The target is a DUF1987 domain-containing protein from a Bacteroidota bacterium, possibly just one domain of it.

Target sequence: MDIYHTEPSRHKPGFLLDPFKPCVRFYGNSFPEDAVSFFLPVIQWLKTFYEQCDIHLKKGNSLDVEFRLSYMNTSSQRAFLEIFSILKQIQQKGLTVAIRWYYEKGDSRMLECGQELSSIAGVEMQFYEEEE

Starting minibinder, 93 residues: GIKKYRAILTYEGKEYVFDVEIDENGKIVKRSEAPEDIEMGAYVDDGKAYFYAMDDNGKLLVYDIEKQEFDPNSSNRSRRFPRKNVKVEVIEL

This is the structural model for those sequences.
């Protein structure tokens, strides 16, 4: 598995997928016009990580997951639900998955979105309020 | 038929305009040229058309054309285009 990194662009969030630390990060605004095509490589990377994470289990490593999103459209929310489902499967394999959800002060809608994803997927996460 | 909409963003004393044409299925069939000095435009999600504007910090404002209202998920209400100096008006042409 390789590091997969992309910067934010016009309608798309940035992300970092690192199989060595390991970590997964999302940041920026997510409103891609074709969310299925955009998130497919992210979902494929996570499925491969699920299959190959035994090395981290043996070392006692945890997967660090970080969300710093300012916006998510409807199709992105569906993709993140699938991403959270895969994160739950990784947890069920016995790997610690530490999920941190950052939201800006006063952004109650982003906080509520993270809480909803946590509840639906059955995955605990830590919430952090950030100043601008 | 085709419906035509104009978004007018007032920011820091300047006025920015972006036009779209939307068919009966909600598809954007024509867009005006985006302004060079501010990020604004239109996009379609789940069959619905939206206007958007983004500031230099990446803060996003999204307007639901069909509902005639801002998307409640779109604002960092503390810093997104200072509220006193920002107005978005959407007009059907």
């Amino acid at each position: 598995m390789d590091i997969y990194h992309t910067e934010p662009s016009r309608h798309k969030p940035g992300f970092l997928l690192d199989p060595f630390k390991p970590c997964v990060r999302f940041y920026g605004n997510s409103f891609p016009e074709d969310a299925v095509s955009f998130f497919l490589p992210v979902i494929q990377w996570l499925k491969t990580f699920y299959e190959q994470c035994d090395i981290h289990l043996k070392k006692g490593n945890s997967l660090d997951v970080e969300f710093r999103l300012s916006y998510m459209n409807t199709s992105s929310q569906r993709a993140f639900l699938e991403i959270f489902s895969i994160l739950k499967q990784i947890q069920q394999k016995g790997l610690t998955v530490a999920i941190r959800w950052y939201y800006e002060k006063g952004d109650s809608r982003m906080l509520e979105c993270g809480q909803e994803l946590s509840s639906i997927a059955g995955v605990e996460m830590q919430f952090y309020e950030e100043e601008e | 038929g085709i419906k035509k909409y104009r978004a007018i963003l007032t920011y820091e004393g300047k006025e920015y305009v972006f036009d779209v044409e939307i068919d009966e299925n909600g598809k954007i069939v024509k867009r005006s040229e985006a302004p060079e000095d501010i990020e604004m435009g239109a996009y379609v999600d789940d069959g619905k058309a939206y206007f958007y504007a983004m500031d230099d910090n990446g803060k996003l404002l999204v307007y639901d054309i069909e509902k005639q209202e801002f998307d409640p998920n779109s604002s960092n209400r503390s810093r997104r285009f200072p509220r006193k100096n920002v107005k978005v008006e959407v007009i059907e042409l």

The site lies mostly on target loops, which present the aromatic Phe31 and Tyr71 alongside Arg10, His11, Asn29, Glu33 and Asn73. Helices add Thr74, Ser75, Gln77, Arg78 and Arg109. All structures and effects here come from computed models of the interface, not from measurement. Each design makes swaps in the template, the best binder so far, and is compared with it.

## Design 1

R31M/D45H/D71S/N73D makes predicted affinity much lower. In the template, binder Arg31 pairs with target Glu33, while binder Asp45, Asp71 and Asn73 hydrogen-bond to target Thr74/Ser75, Tyr71 and Arg109, respectively. The variant cannot be placed reliably, so no single swap can be blamed.

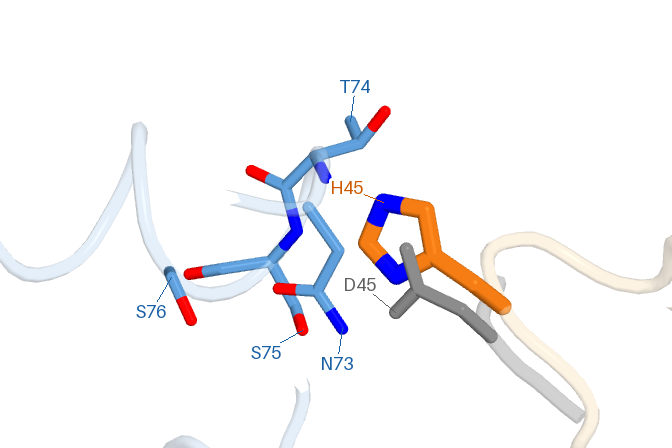
D45H overlaid on the template pose by target Asn73, Thr74, Ser75 and Ser76, with the old side chain gray, the new orange and the target blue. These views use one predicted model apiece and draw its polar contacts as dashes; the text counts only contacts that most of the models share.

## Design 2

With E39L/D45L/Y52F/S78I, predicted affinity is far lower. These hydrophobic swaps remove the charge pairing binder Glu39 with target Arg10, the binder Tyr52 hydroxyl that bonds to target Arg10 and His11, and the binder's Asp45 carboxylate. Lost polar contacts are a plausible cause, but the pose is uncertain.

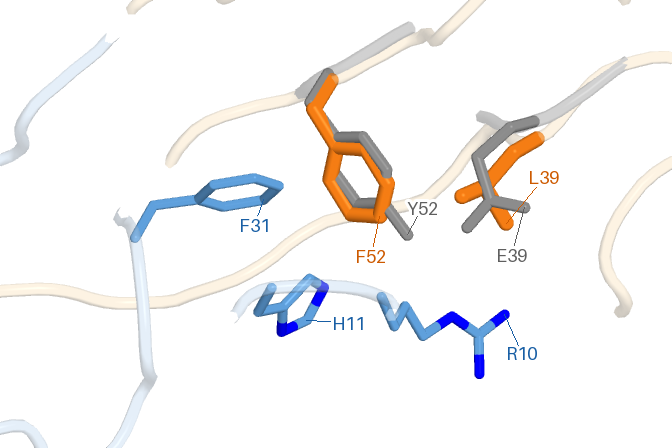
Y52F and E39L overlaid on the template pose, with target Arg10, His11 and Phe31.

## Design 3

Predicted affinity is much lower for L60Q/N73E, and no dependable pose emerges. Binder Leu60, on strand 6, normally rests against target Asn29, Phe31 and Tyr71. Glutamine may suit that largely aromatic patch poorly, and glutamate changes the reach and charge of binder loop position 73.

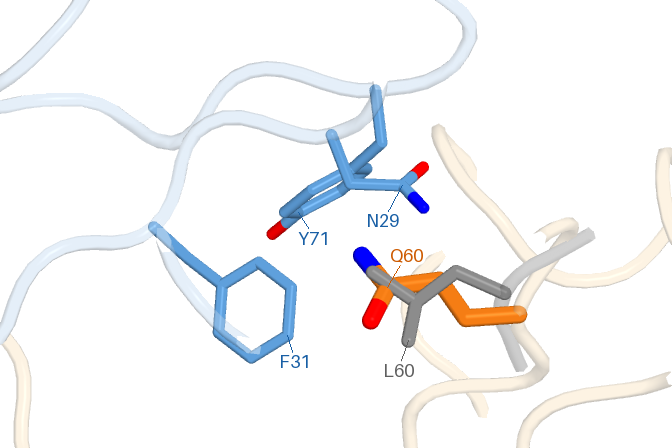
L60Q with target Asn29, Phe31 and Tyr71.

## Design 4

M54D/N73W gives far lower predicted affinity. It puts a charge where binder Met54 lies against target Phe31, and a bulky ring where binder Asn73 meets target Tyr71 and Arg109. Either could disrupt the fit, and the bound arrangement is unresolved.

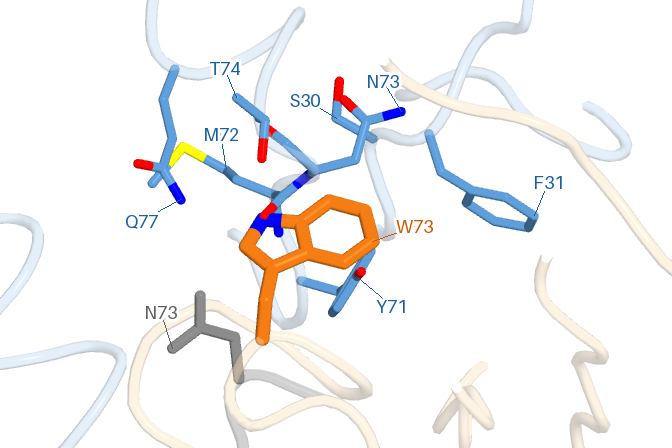
N73W overlaid on the template pose near target Phe31, Tyr71, Thr74 and Gln77.

## Design 5

For E39Y/D45N/K59R/P72A, predicted affinity is lower. Binder strand 4 loses the charge of Glu39, which pairs with target Arg10, and that of Asp45, which bonds to target Thr74 and Ser75. Asparagine keeps aspartate's shape, hinting that charge matters, but the accompanying swaps and an unreliable pose leave this open.

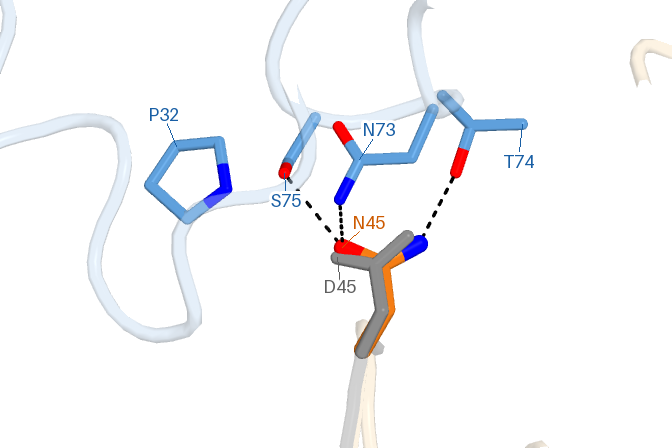
D45N with target Pro32, Asn73, Thr74 and Ser75.

## Design 6

S74M gives higher predicted affinity and becomes the template. The binder's loop serine sat against target Tyr71, whereas methionine only grazes Tyr71 and Arg109. The benefit may be indirect: binder Asp45 gains a hydrogen bond to the backbone of target Ser75, and binder Asn73 gains bonds to target Thr74 and Gln77.

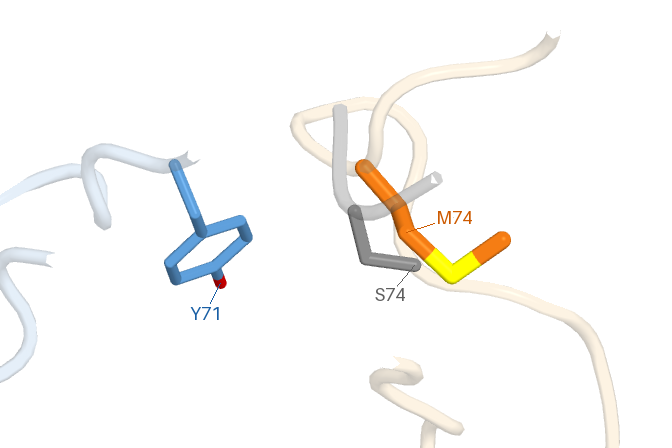
S74M beside target Tyr71.

## Design 7

R31L/E39Y/Y43R/K59G lowers predicted affinity. Binder Arg43 gives up tyrosine's hydrogen bond to target Tyr71, but bonds to His11 and pairs with Glu33, and binder Tyr39 leans on target Arg10. These gains apparently fail to offset losses that include the salt bridges from binder Arg31 and Lys59 to target Glu33 and Glu104.

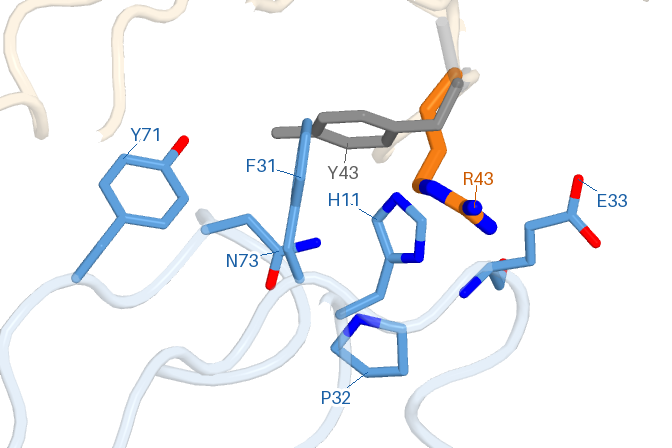
Y43R with target His11, Phe31, Glu33 and Tyr71.

## Design 8

Predicted affinity is far lower with D45H/N73H. In the template, binder Asp45 hydrogen-bonds to target Thr74 and Ser75, and binder Asn73 to target Thr74, Gln77 and Arg109. Larger histidine rings probably cannot reproduce this network, though there is no trustworthy pose to check.

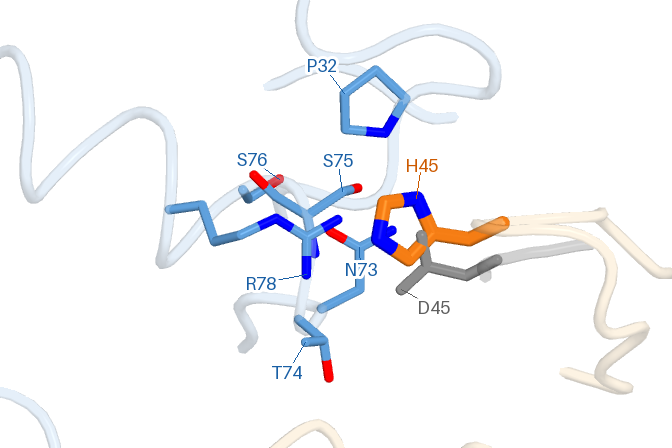
D45H overlaid on the template pose by target Asn73, Thr74, Ser75 and Arg78.

## Design 9

With D46I/M54Q, predicted affinity is higher, and both swaps join the template. Binder loop residue 46 trades a salt bridge with target Arg78 for packing against Thr74, Ser75 and Arg78. On strand 5, binder Gln54 hydrogen-bonds to target Asn29, which methionine only brushed. The broader packing, the new amide bond partner or both could explain the gain.

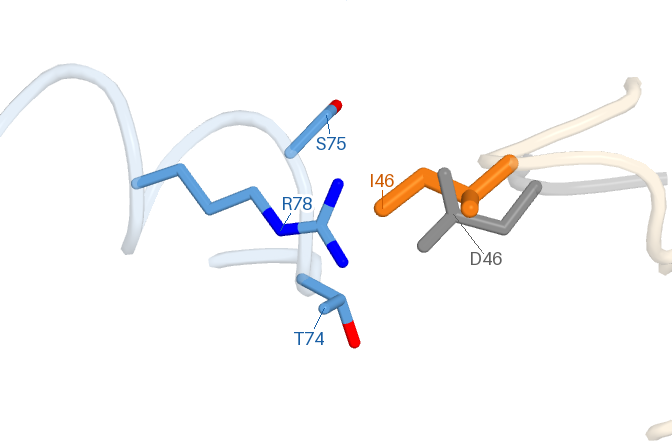
D46I with target Thr74, Ser75 and Arg78.

## Design 10

D55F leaves predicted affinity about the same and is not kept. Neither side chain at this strand 5 position makes lasting contact with the target. Binder Tyr43 loses its hydrogen bond to target Tyr71 at no evident cost.

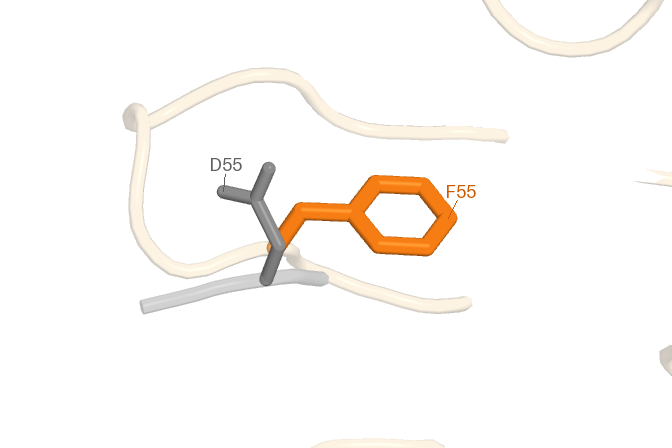
D55F, with no target residue near enough to draw.

## Design 11

D45N/I46A/L60K/P72S has much lower predicted affinity and no well-defined pose. The binder loses Asp45's charge and most of Ile46's bulk beside target Thr74 and Ser75, and gains a charge where it faced target Phe31 and Tyr71. Any of these could contribute.

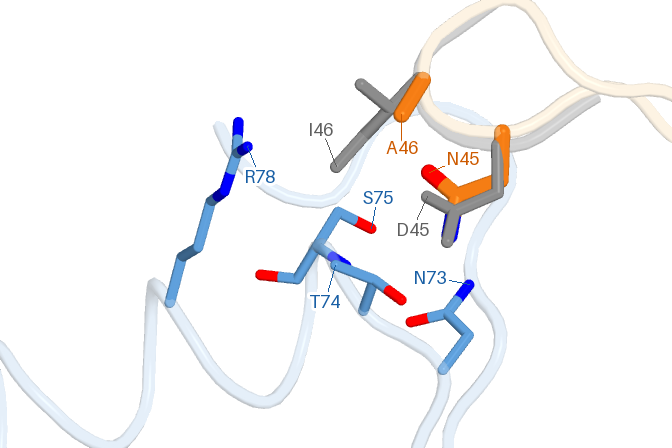
D45N and I46A overlaid on the template pose, with target Asn73, Thr74, Ser75 and Arg78.

## Design 12

Predicted affinity is essentially unchanged by Q68K, so the template stays. Neither glutamine nor lysine engages the target from binder strand 7, which probably explains why the added charge matters little.

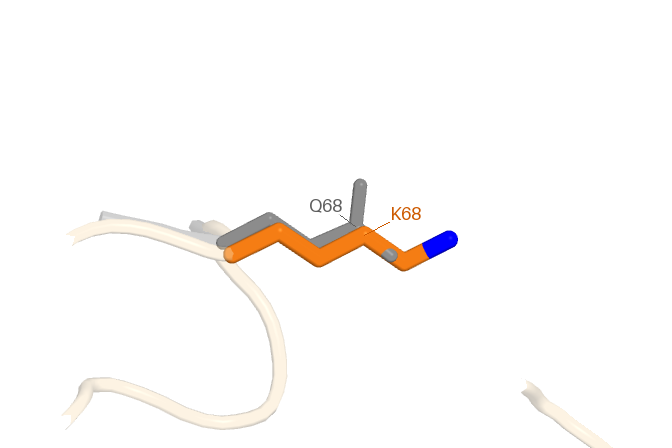
Q68K, with no target residue within drawing range.

## Design 13

After Y43M/K59I/L60F/N73V, predicted affinity is far lower. The binder shifts: its Ile59 now lies on target Phe31 and Tyr71, while its Phe60 loses leucine's place there. Hydrogen bonds from binder positions 43 and 73 disappear, as does that from the binder's Gly58 backbone to target Asn29. Covering the aromatic patch seems insufficient by itself.

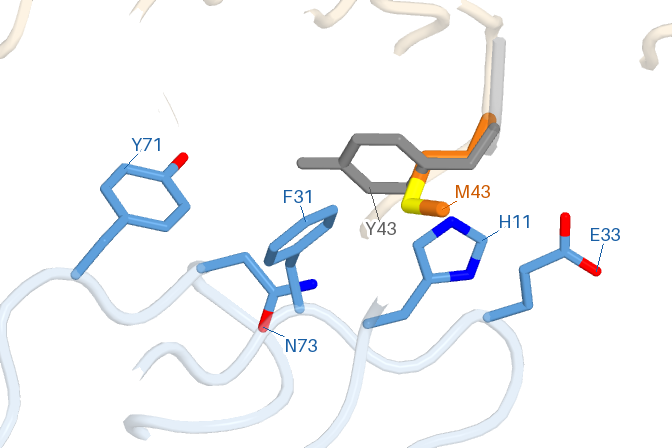
Y43M with target His11, Phe31, Glu33, Tyr71 and Asn73.

## Design 14

E39S/Y43F/K59S/P82V yields higher predicted affinity and is carried forward. Binder Phe43 keeps a ring against target Phe31 and Glu33 without tyrosine's bond to Tyr71. Binder Ser39 gives up the salt bridge to target Arg10, and the binder's Ser59 and Val82 make no persistent contact. Elsewhere, binder Asp45 gains a hydrogen bond to target Asn73, while binder Asn73 loses its bond to target Gln77. These mixed changes do not clearly explain the gain.

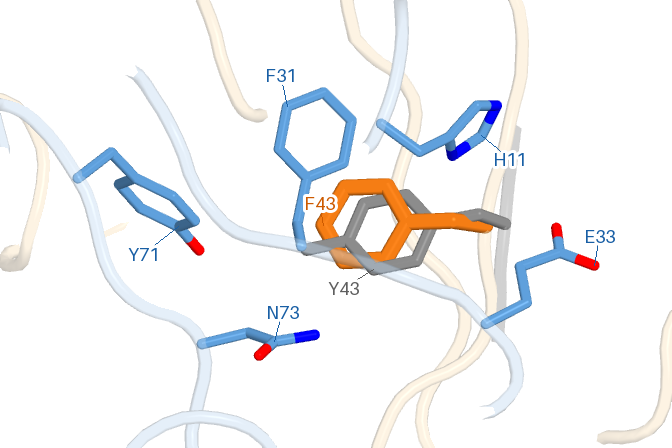
Y43F with target His11, Phe31, Glu33, Tyr71 and Asn73.

## Design 15

Predicted affinity is much lower for A42V/Q54N/P72W/N73Q. Binder Trp72 gains packing against target Arg109, but binder Gln73, a methylene longer than asparagine, loses the hydrogen bond to that arginine and the contact with target Tyr71. The binder's Gly58 backbone also releases target Asn29. These losses may outweigh the new packing.

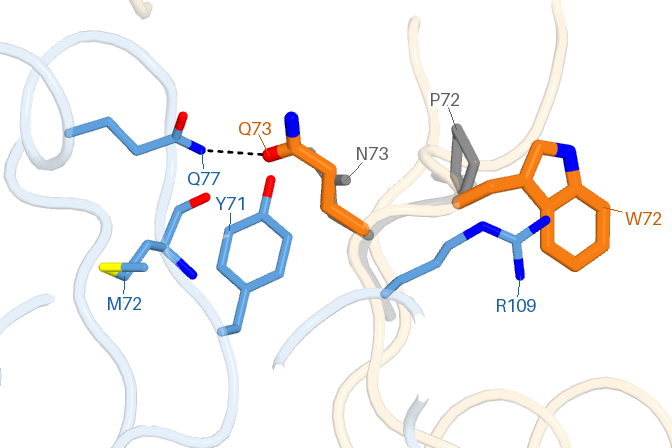
N73Q and P72W with target Tyr71, Met72, Gln77 and Arg109.

## Design 16

A42G/L60H sharply lowers predicted affinity and leaves the binder's placement in doubt. Polar histidine may be a poor substitute for binder Leu60 against target Phe31 and Tyr71. Binder Ala42 only skims target His11 and Glu33, but glycine could loosen strand 4.

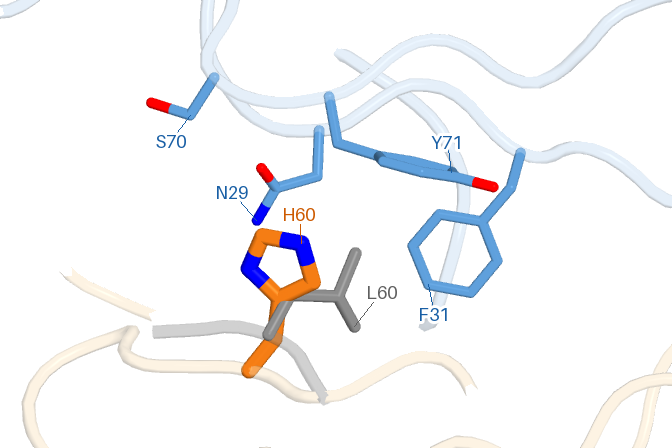
L60H with target Asn29, Phe31, Ser70 and Tyr71.

## Design 17

With V62Y, predicted affinity is far lower. Binder Val62, on strand 6, nestles against target Tyr71. A much larger ring probably does not fit there, although the variant gives no reliable pose to confirm a clash.

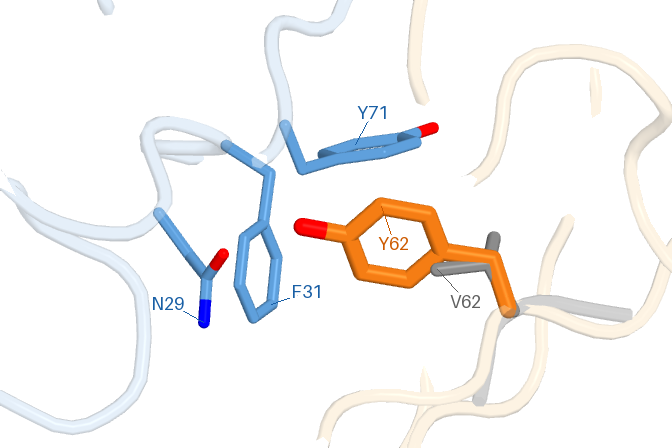
V62Y overlaid on the template pose, with target Asn29, Phe31 and Tyr71.

## What the target wants

The best overall is design 14, which carries E39S/Y43F/D46I/M54Q/K59S/S74M/P82V. Its interface is modelled with confidence, and its predicted affinity is far higher than that of the starting binder.

Final sequence: GIKKYRAILTYEGKEYVFDVEIDENGKIVKRSEAPEDISMGAFVDIGKAYFYAQDDNGSLLVYDIEKQEFDPNMSNRSRRFVRKNVKVEVIEL

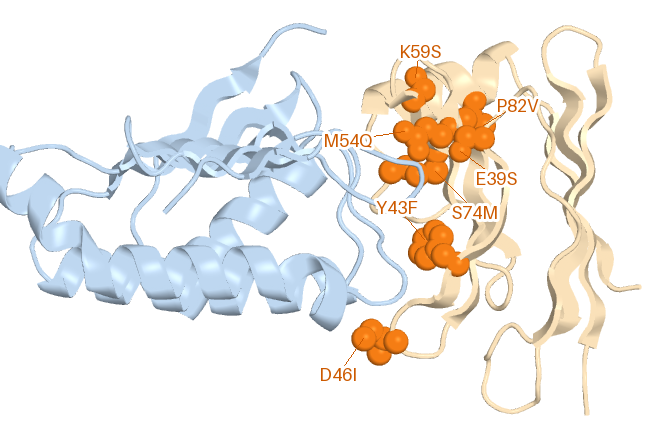
The final complex, with the target pale blue, the binder pale orange and side chains that differ from the start as orange spheres.

The predictions favor closely fitted hydrophobic cover for target Phe31 and Tyr71: aliphatic Leu60 and compact Val62 on the binder, with the rings of its Phe43 and Tyr52 against target Phe31. They also favor short polar side chains, with binder Asp45 bonding to target Asn73, Thr74 and Ser75, and binder Asn73 to target Arg109. Met74 is favored in the binder loop, as is the binder pair Ile46/Gln54.

Around these, binder Asp71 and the Gly58 backbone hydrogen-bond to target Tyr71 and Asn29, respectively. Binder Arg31, Arg77 and Arg80 pair with target Glu33, Glu104 and Glu132. The starting salt bridges from binder positions 39, 46 and 59 appear dispensable, and the swaps tried at 55 and 68 change little.

The predictions argue against a bulky ring at binder position 62 and against replacing the binder's Asp45, Leu60 or Asn73, even with similar residues. Every design that alters one of those three has lower predicted affinity, though none of those swaps is tested alone.